# Editing an antibody against a bacterial transposase

Our target was a bacterial IS3/IS911 family transposase: MPRSYDKNFKAMIVNLIVNEKHSTIATANQFDIPLKTLEKWITAYNKDHNVFDEDYLSKEQQIIELKKRNSKLEKDNEILKKTITLLAKKE

We started from this Fv, with each chain numbered sequentially: VH: QVQLQQSGAELVKPGASVKLSCKASGYTITSSYMHWVKQRPGQGLEWIGEIDTSDGITNYNQIFEGKATLTVDKSSTTAYLQLSSLTSEDSAVYYCAREYDYSGYIAYWGQGTSVTVSS VL: DIVMTQSPSSLTVTAGEKVTMTCKSSQSLLSKYDNINYLTWYQQIPGQPPKLLIYWASNRYSGVPDRFTGSGSGTDFTLTISSVQAEDLAVYYCQNSDGDTDTFGVGTKLELK

Predicted starting complex, target first:
């Protein structure tokens, strides 16, 4: 029941409308996309045609992703340190 | 049932930046648009912009471009509003507001975060 | 951008009275393709965040009392409270969600005598 749309799906849908000239309304109906939601995707695309690219993120959003990766690496490093300590004591 | 919990009040100096947070919680949190709304004291509601929580794609009210930056952390179900180069005109309550399942209408509102800019 | 005009700016009424307030948009909010009017009504009690009352012009949100009725289509919309109660003291906002920029009306303030 909850709707879920990923970036690749959005890119495909917008391509049908903008590049292949399909009707926005017909496309919304065919794929069961709320018309207003589809219009938001088109608005974003018209502002920046790269918006659906896999590496498209604002600087601020990129910082969030990098901080999460760094936090994960720090946690993994702590686990490895504890594992090395345990292994050294067995010997 | 979705609840939105916003970060606490901010007292900041002109020229600074502030980053407000909005955490969504509930049984099942799905992706949707998160909106941000400004309300100055005694004034009405002003739409800042929206962000798709699934992928961070944004649309802004033109008058807030350069002032506001919206981001999301999908793994923590938290959305953020950053305001830059603060002036007294930025003193307001800021609400996060979430659509029901990409419906195009806002169903859930946070409690608001008060930002006061004083020298 | 779509301009939303609410009237009146304020209302003072006696408890139990029927109240009607209007919202006009500068462009039609009726989508001919899905027959939805993209117009939403919110209630904001002083000191509280806004609360959803009516979505798509006429649909009451869950938990909203039956005394609240949304009506209208196209550019002219009405919120009616059939019998005003003390808890209804608030500012009522309409919002369009059919344009590139969502816009709010300036609000109608409801007060009791």
């Amino acid at each position: 029941m909850p709707r879920s749309y990923d970036k690749n799906f959005k890119a495909m849908i917008v391509n049908l409308i903008v590049n292949e000239k399909h009707s926005t309304i017909a496309t919304a109906n065919q794929f069961d996309i709320p018309l207003k939601t589809l219009e938001k995707w088109i608005t974003a695309y018209n502002k920046d045609h790269n918006v659906f690219d896999e590496d498209y993120l604002s600087k601020e959003q990129q910082i969030i992703e990098l901080k999460k990766r760094n936090s994960k690496l720090e946690k993994d490093n702590e686990i490895l340190k504890k594992t090395i300590t345990l292994l050294a004591k067995k010997e | 049932q979705v609840q939105l919990q916003q970060s606490g009040a901010e007292l900041v100096k002109p020229g600074a930046s502030v980053k407000l947070s909005c955490k969504a919680s509930g049984y099942t949190i799905t992706s949707s648009y998160m909106h941000w709304v400004k309300q100055r004291p005694g004034q009405g509601l002003e739409w800042i912009g929206e962000i798709d929580t699934s992928d961070g794609i944004t649309n802004y009210n033109q008058i807030f471009e350069g002032k506001a930056t919206l981001t999301v952390d999908k793994s923590s179900t938290t959305a953020y509003l950053q305001l830059s180069s603060l002036t007294s005109e930025d003193s307001a309550v800021y609400y996060c507001a979430r659509e029901y399942d990409y419906s195009g209408y806002i169903a859930y509102w946070g409690q608001g975060t008060s930002v006061t800019v004083s020298s | 951008d779509i301009v939303m005009t609410q009237s009146p700016s304020s209302l003072t009424v006696t408890a139990g009275e029927k109240v009607t307030m209007t919202c006009k948009s500068s462009q039609s909010l009726l989508s001919k393709y899905d027959n939805i009017n993209y117009l939403t009504w919110y209630q904001q009690i002083p000191g509280q965040p806004p609360k959803l009352l009516i979505y798509w012009a006429s649909n009451r949100y869950s938990g909203v009392p039956d005394r609240f009725t949304g009506s209208g289509s196209g550019t002219d919309f009405t919120l009616t409270i059939s019998s005003v109660q003390a808890e209804d003291l608030a500012v009522y906002y309409c919002q369009n969600s059919d344009g590139d920029t969502d816009t709010f009306g300036v609000g109608t303030k409801l007060e009791l005598k």

Every structure and binding outcome here was predicted by modeling, not measured.

## 1. VH 33 and VL 98

We began with VH Tyr33 to Asp and VL Asp98 to Leu. Versus the start, our first working design, this variant was predicted to be the far weaker binder. The tyrosine had rested against target Lys40, while the aspartate sat near the like-charged target Glu39. No reliable pose emerged, so we can only suspect that losing the ring outweighed any relief of repulsion.

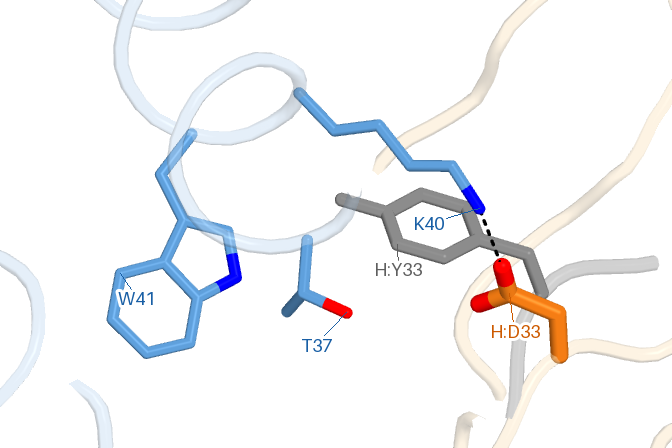
VH Tyr33 to Asp near target Thr37, Lys40 and Trp41, with the old side chain gray, the new orange and the target blue. Here and below, any dashes link polar atoms that lie close in one sampled model; some don't hold up in repeat predictions, and the text doesn't count them.

## 2. VH 52 and VL 31

For VH Asp52 to Leu with VL Ser31 to Asp, the predicted outcome was a large loss of binding. VH Asp52 had formed a salt bridge with target Lys10, whereas the serine only grazed target Leu35. The new pose was uncertain, but leucine cannot pair with a charge, which may explain the loss.

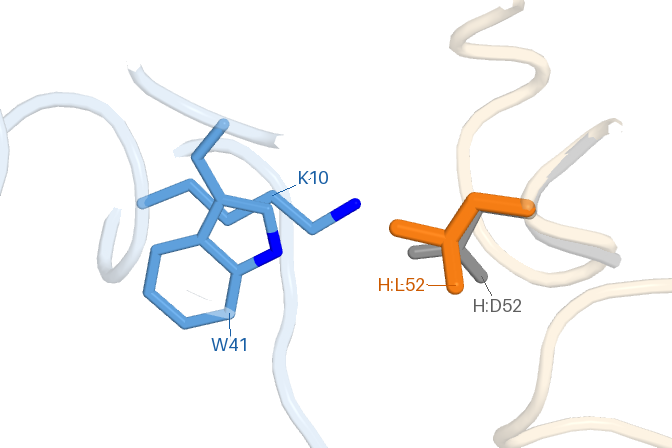
VH Asp52 to Leu, overlaid on the earlier pose beside target Lys10 and Trp41.

## 3. VH 51 and VH 55

With VH Ile51 to Leu and VH Asp55 to Trp, the complex was predicted to be looser than the working design's. The isoleucine had scarcely reached target Gln61, but the aspartate was a second partner for target Lys10. Trading that charge for bulk probably hurt, though the variant could not be placed reliably.

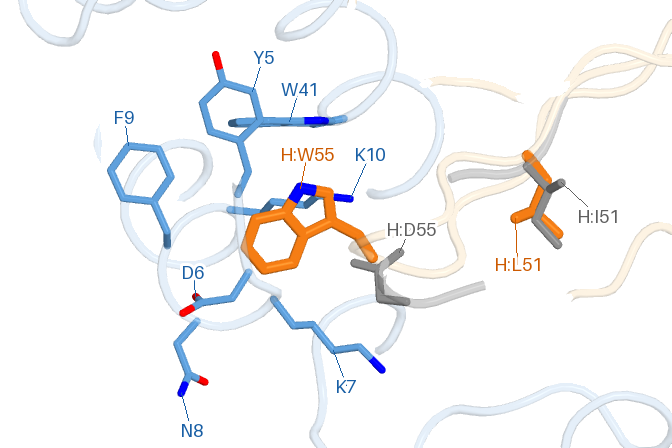
VH Asp55 to Trp and Ile51 to Leu, overlaid on the earlier pose with target Tyr5 through Lys10.

## 4. VH 29 and VL 34

When the binder took on VH Ile29 to Val and VL Asp34 to Glu, its predicted engagement was enhanced. Neither residue at VH 29 held a steady contact. The aspartate had only brushed target Leu35, while glutamate packed against it and hydrogen-bonded to its backbone. That extra reach may have helped, although some packing elsewhere disappeared. We kept both edits.

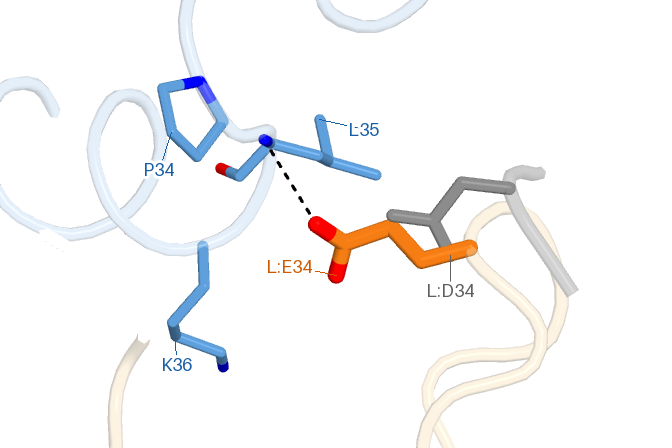
VL Asp34 to Glu beside target Pro34, Leu35 and Lys36.

## 5. VH 35 and VL 97

The binder with VH His35 to Trp and VL Ser97 to Leu was a much weaker predicted hit than the working design. The histidine had lacked a stable contact, and the serine just reached target Lys36. Now the antibody sat differently, with tryptophan against target Met1 and Ser4, and leucine against target Met1 and Arg3. We set this variant aside.

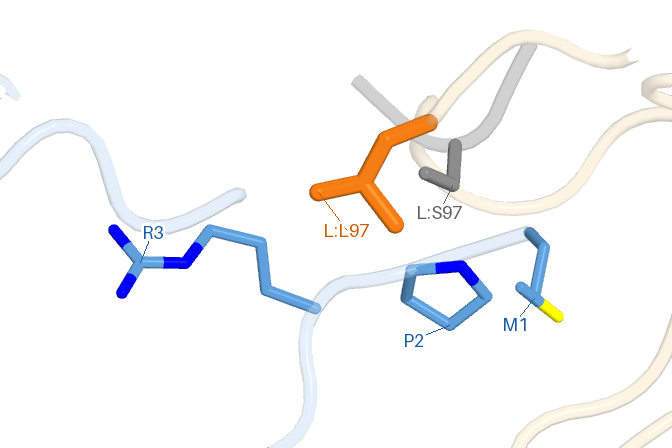
VL Ser97 to Leu near target Met1, Pro2 and Arg3, with the old binder overlaid on the new pose.

## 6. VH 35, VH 54 and VL 97

For this binder, combining VH His35 to Trp, VH Ser54 to Asn and VL Ser97 to Leu helped predicted binding. In a shifted pose, tryptophan grazed target Lys40 and the leucine's backbone hydrogen-bonded to target Lys36. Asparagine kept serine's hydrogen bond to the target Tyr5 backbone but lost its packing.

Notice that only VH Asn54 separated this variant from the previous one. It made the difference in this combination, though its own contacts don't show why. All three edits went forward.

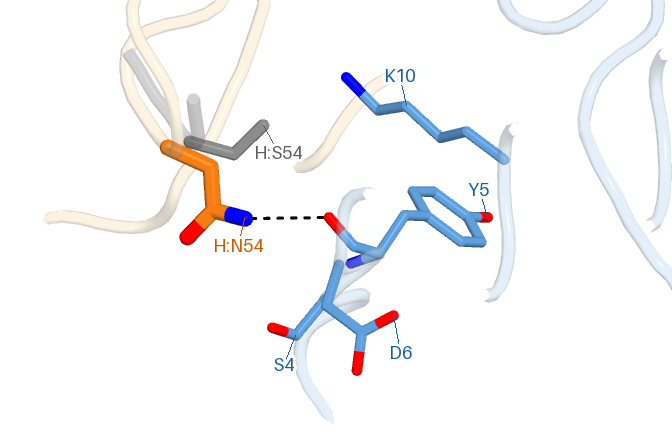
VH Ser54 to Asn beside target Ser4, Tyr5, Asp6 and Lys10.

## 7. VH 57 and VH 58

Versus the working design, the variant with VH Ile57 to Asn and VH Thr58 to His was predicted to bind more weakly. Isoleucine had nestled against target Lys7, Val51 and Phe52; asparagine retained only Phe52. VH 58 stayed peripheral, so the likelier problem was a polar group on a greasy patch.

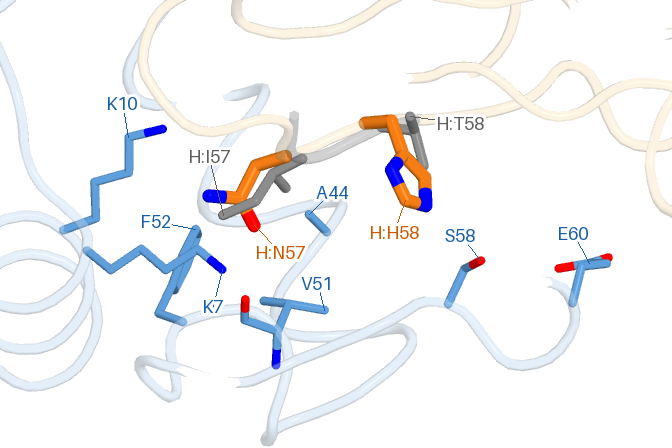
VH Ile57 to Asn and Thr58 to His near target Lys7, Ala44, Val51 and Phe52.

## 8. VH 33, VH 52 and VL 33

The computed outcome of VH Tyr33 to Ile, VH Asp52 to Ser and VL Tyr33 to Pro was a steep loss of binding. The pose shifted, and proline still met target Ile25, adding Leu35. But isoleucine lost the packing against target Lys40, and serine lost the bridge to target Lys10. Either loss could have been costly.

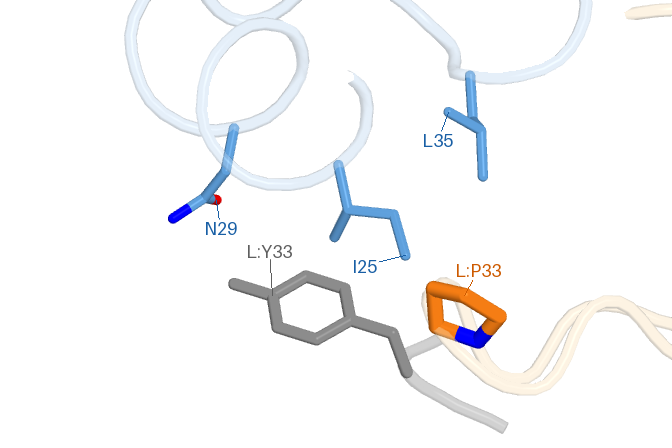
VL Tyr33 to Pro beside target Ile25, Asn29 and Leu35.

## 9. VH 102 and VL 102

The complex bearing VH Tyr102 to Ile and VL Asp102 to Gln was modeled as looser than the working design's. Tyrosine had spanned target Arg3, Tyr5 and Thr37, while isoleucine reached target Arg3 and Pro34. The VL edit removed only a faint contact with target Lys40, suggesting that the broad ring mattered more.

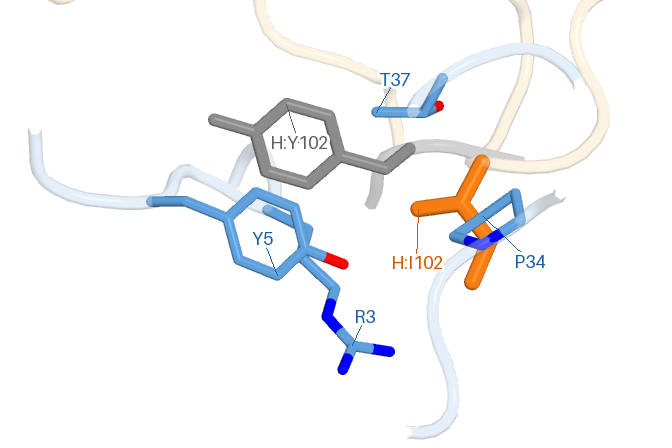
VH Tyr102 to Ile among target Arg3, Tyr5, Pro34 and Thr37.

## 10. VH 33 and VL 33

Once the binder took on VH Tyr33 to Asn and VL Tyr33 to Phe, its predicted engagement was badly impaired. Phenylalanine kept target Ile25 and added Asn29, but the new asparagine hardly reached target Lys40. VH Asn59 also lost its hydrogen bonds to the target backbone. Suspicion again fell on removing VH Tyr33, though that was never tested alone.

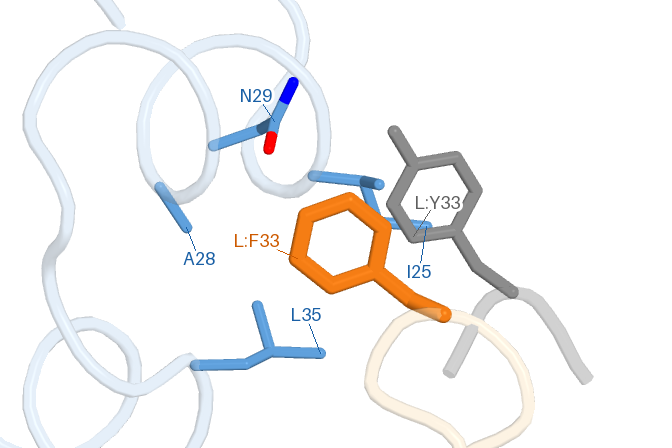
VL Tyr33 to Phe beside target Ile25, Ala28, Asn29 and Leu35.

## 11. VH 50 and VH 54

VH Glu50 to Ser with VH Asn54 to Met gave a far weaker predicted hit than the working design. Gone were glutamate's salt bridge to target Lys40 and asparagine's bond to the target Tyr5 backbone. In a different pose, serine skimmed target Pro2 and methionine lay against target Lys7. Those lost polar contacts may have oriented the antibody.

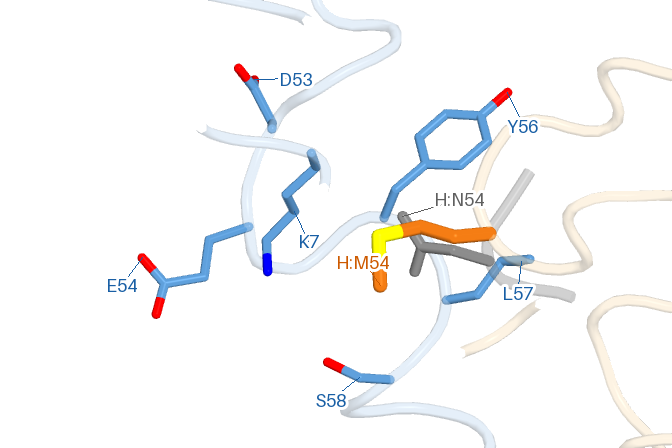
VH Asn54 to Met near target Lys7, Tyr56 and Leu57, with the old binder overlaid on the new pose.

## 12. VH 106 and VL 100

Here, VH Ile106 to Leu with VL Asp100 to Ala helped predicted binding. Neither new residue steadily touched the target, and of the old pair only the aspartate had grazed it, at Thr43. The benefit was presumably indirect: VH Glu99 regained a salt bridge to target Lys40, the VH Tyr102 backbone bonded to target Thr37, and VL Leu97 packed against target Lys36. Both edits joined the working design.

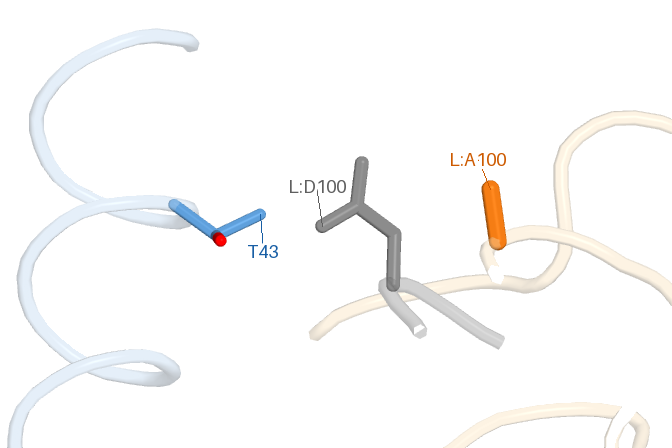
VL Asp100 to Ala beside target Thr43.

## 13. VH 51, VH 102 and VL 38

Against the working design, the variant with VH Ile51 to Pro, VH Tyr102 to Arg and VL Tyr38 to Thr was predicted to be much the weaker binder. It removed one ring from target Arg3, Tyr5 and Thr37, and another from target Lys36. Arginine might repel target Arg3, and proline, at a position with little contact, might distort the backbone. Without a dependable pose, these remained guesses.

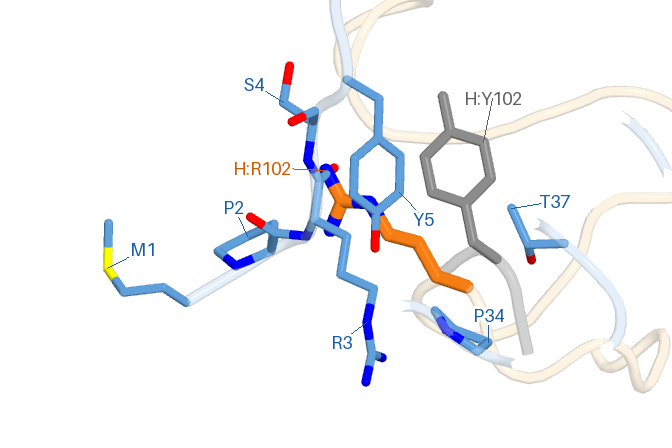
VH Tyr102 to Arg, overlaid on the earlier pose near target Arg3, Tyr5, Pro34 and Thr37.

## 14. VH 99 and VL 97

The expected outcome of VH Glu99 to Asn and VL Leu97 to Ile was a large drop in binding. Neutral asparagine gave up the bridge to target Lys40, and isoleucine barely reached target Lys36, where leucine had packed. VH Asn59 lost contacts too, so the damage probably spread along that target helix.

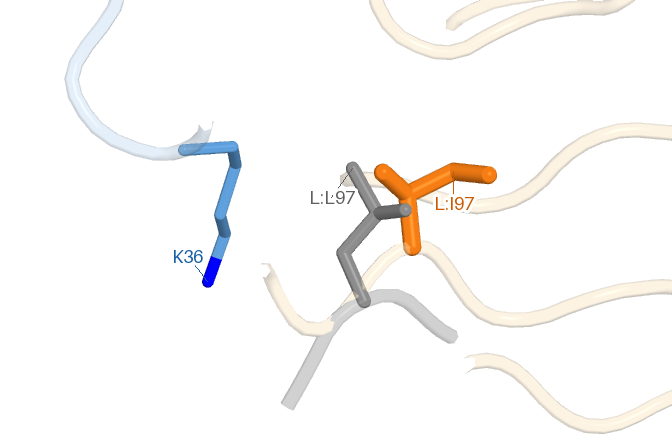
VL Leu97 to Ile beside target Lys36.

## 15. VH 52, VH 58 and VH 99

With VH Asp52 to Asn, VH Thr58 to Pro and VH Glu99 to Trp, the predicted complex was far looser than the working design's. The threonine had only brushed target Ala44, but the acids had paired with target Lys10 and Lys40. No trustworthy pose emerged, and losing both charges was a plausible cause.

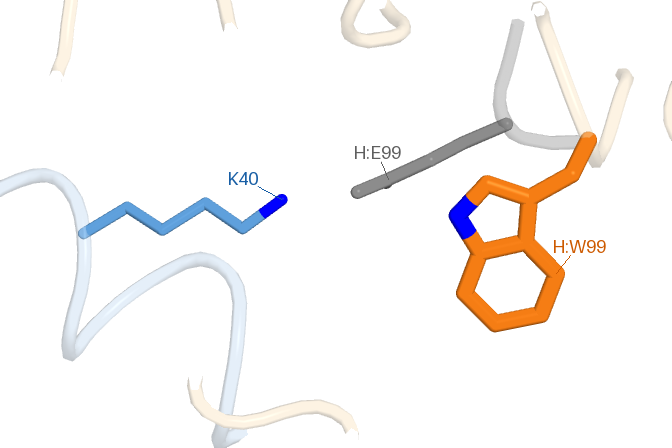
VH Glu99 to Trp, overlaid on the earlier pose beside target Lys40.

## What the predictions favored

The best design was variant 12, which also carried the edits from variants 4 and 6 and was predicted to bind far better than the start.

Its sequence was: VH: QVQLQQSGAELVKPGASVKLSCKASGYTVTSSYMWWVKQRPGQGLEWIGEIDTNDGITNYNQIFEGKATLTVDKSSTTAYLQLSSLTSEDSAVYYCAREYDYSGYLAYWGQGTSVTVSS VL: DIVMTQSPSSLTVTAGEKVTMTCKSSQSLLSKYENINYLTWYQQIPGQPPKLLIYWASNRYSGVPDRFTGSGSGTDFTLTISSVQAEDLAVYYCQNLDGATDTFGVGTKLELK

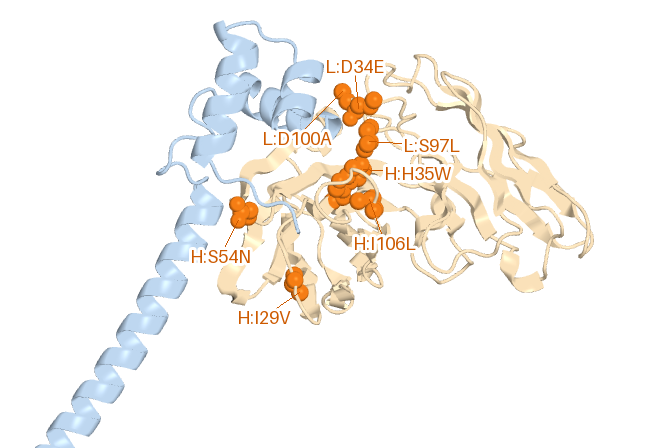
The final complex, with the target pale blue, the binder pale orange and side chains that differ from the start as orange spheres.

So what did this target want? The predictions favored acids facing its basic residues: VH Glu50 and Glu99 at target Lys40, and VH Asp52 and Asp55 at target Lys10. The unedited VH Asp101, Glu65 and Asp73 likewise paired with target Arg3, Lys47 and Lys68.

They also favored aromatic rings at VH 33 and VH 102, a hydrophobic side chain at VH 57, and asparagine at VH 54 for the target Tyr5 backbone. VL Glu34, Tyr38 and Leu97 supplied packing against target Leu35 and Lys36.

Because the edits came in groups, most single-position lessons are inferences. Still, the predictions argued against neutralizing the acids around target Lys10 and Lys40, replacing those VH tyrosines, making VH 57 polar, or adding VH Trp35 and VL Leu97 without VH Asn54.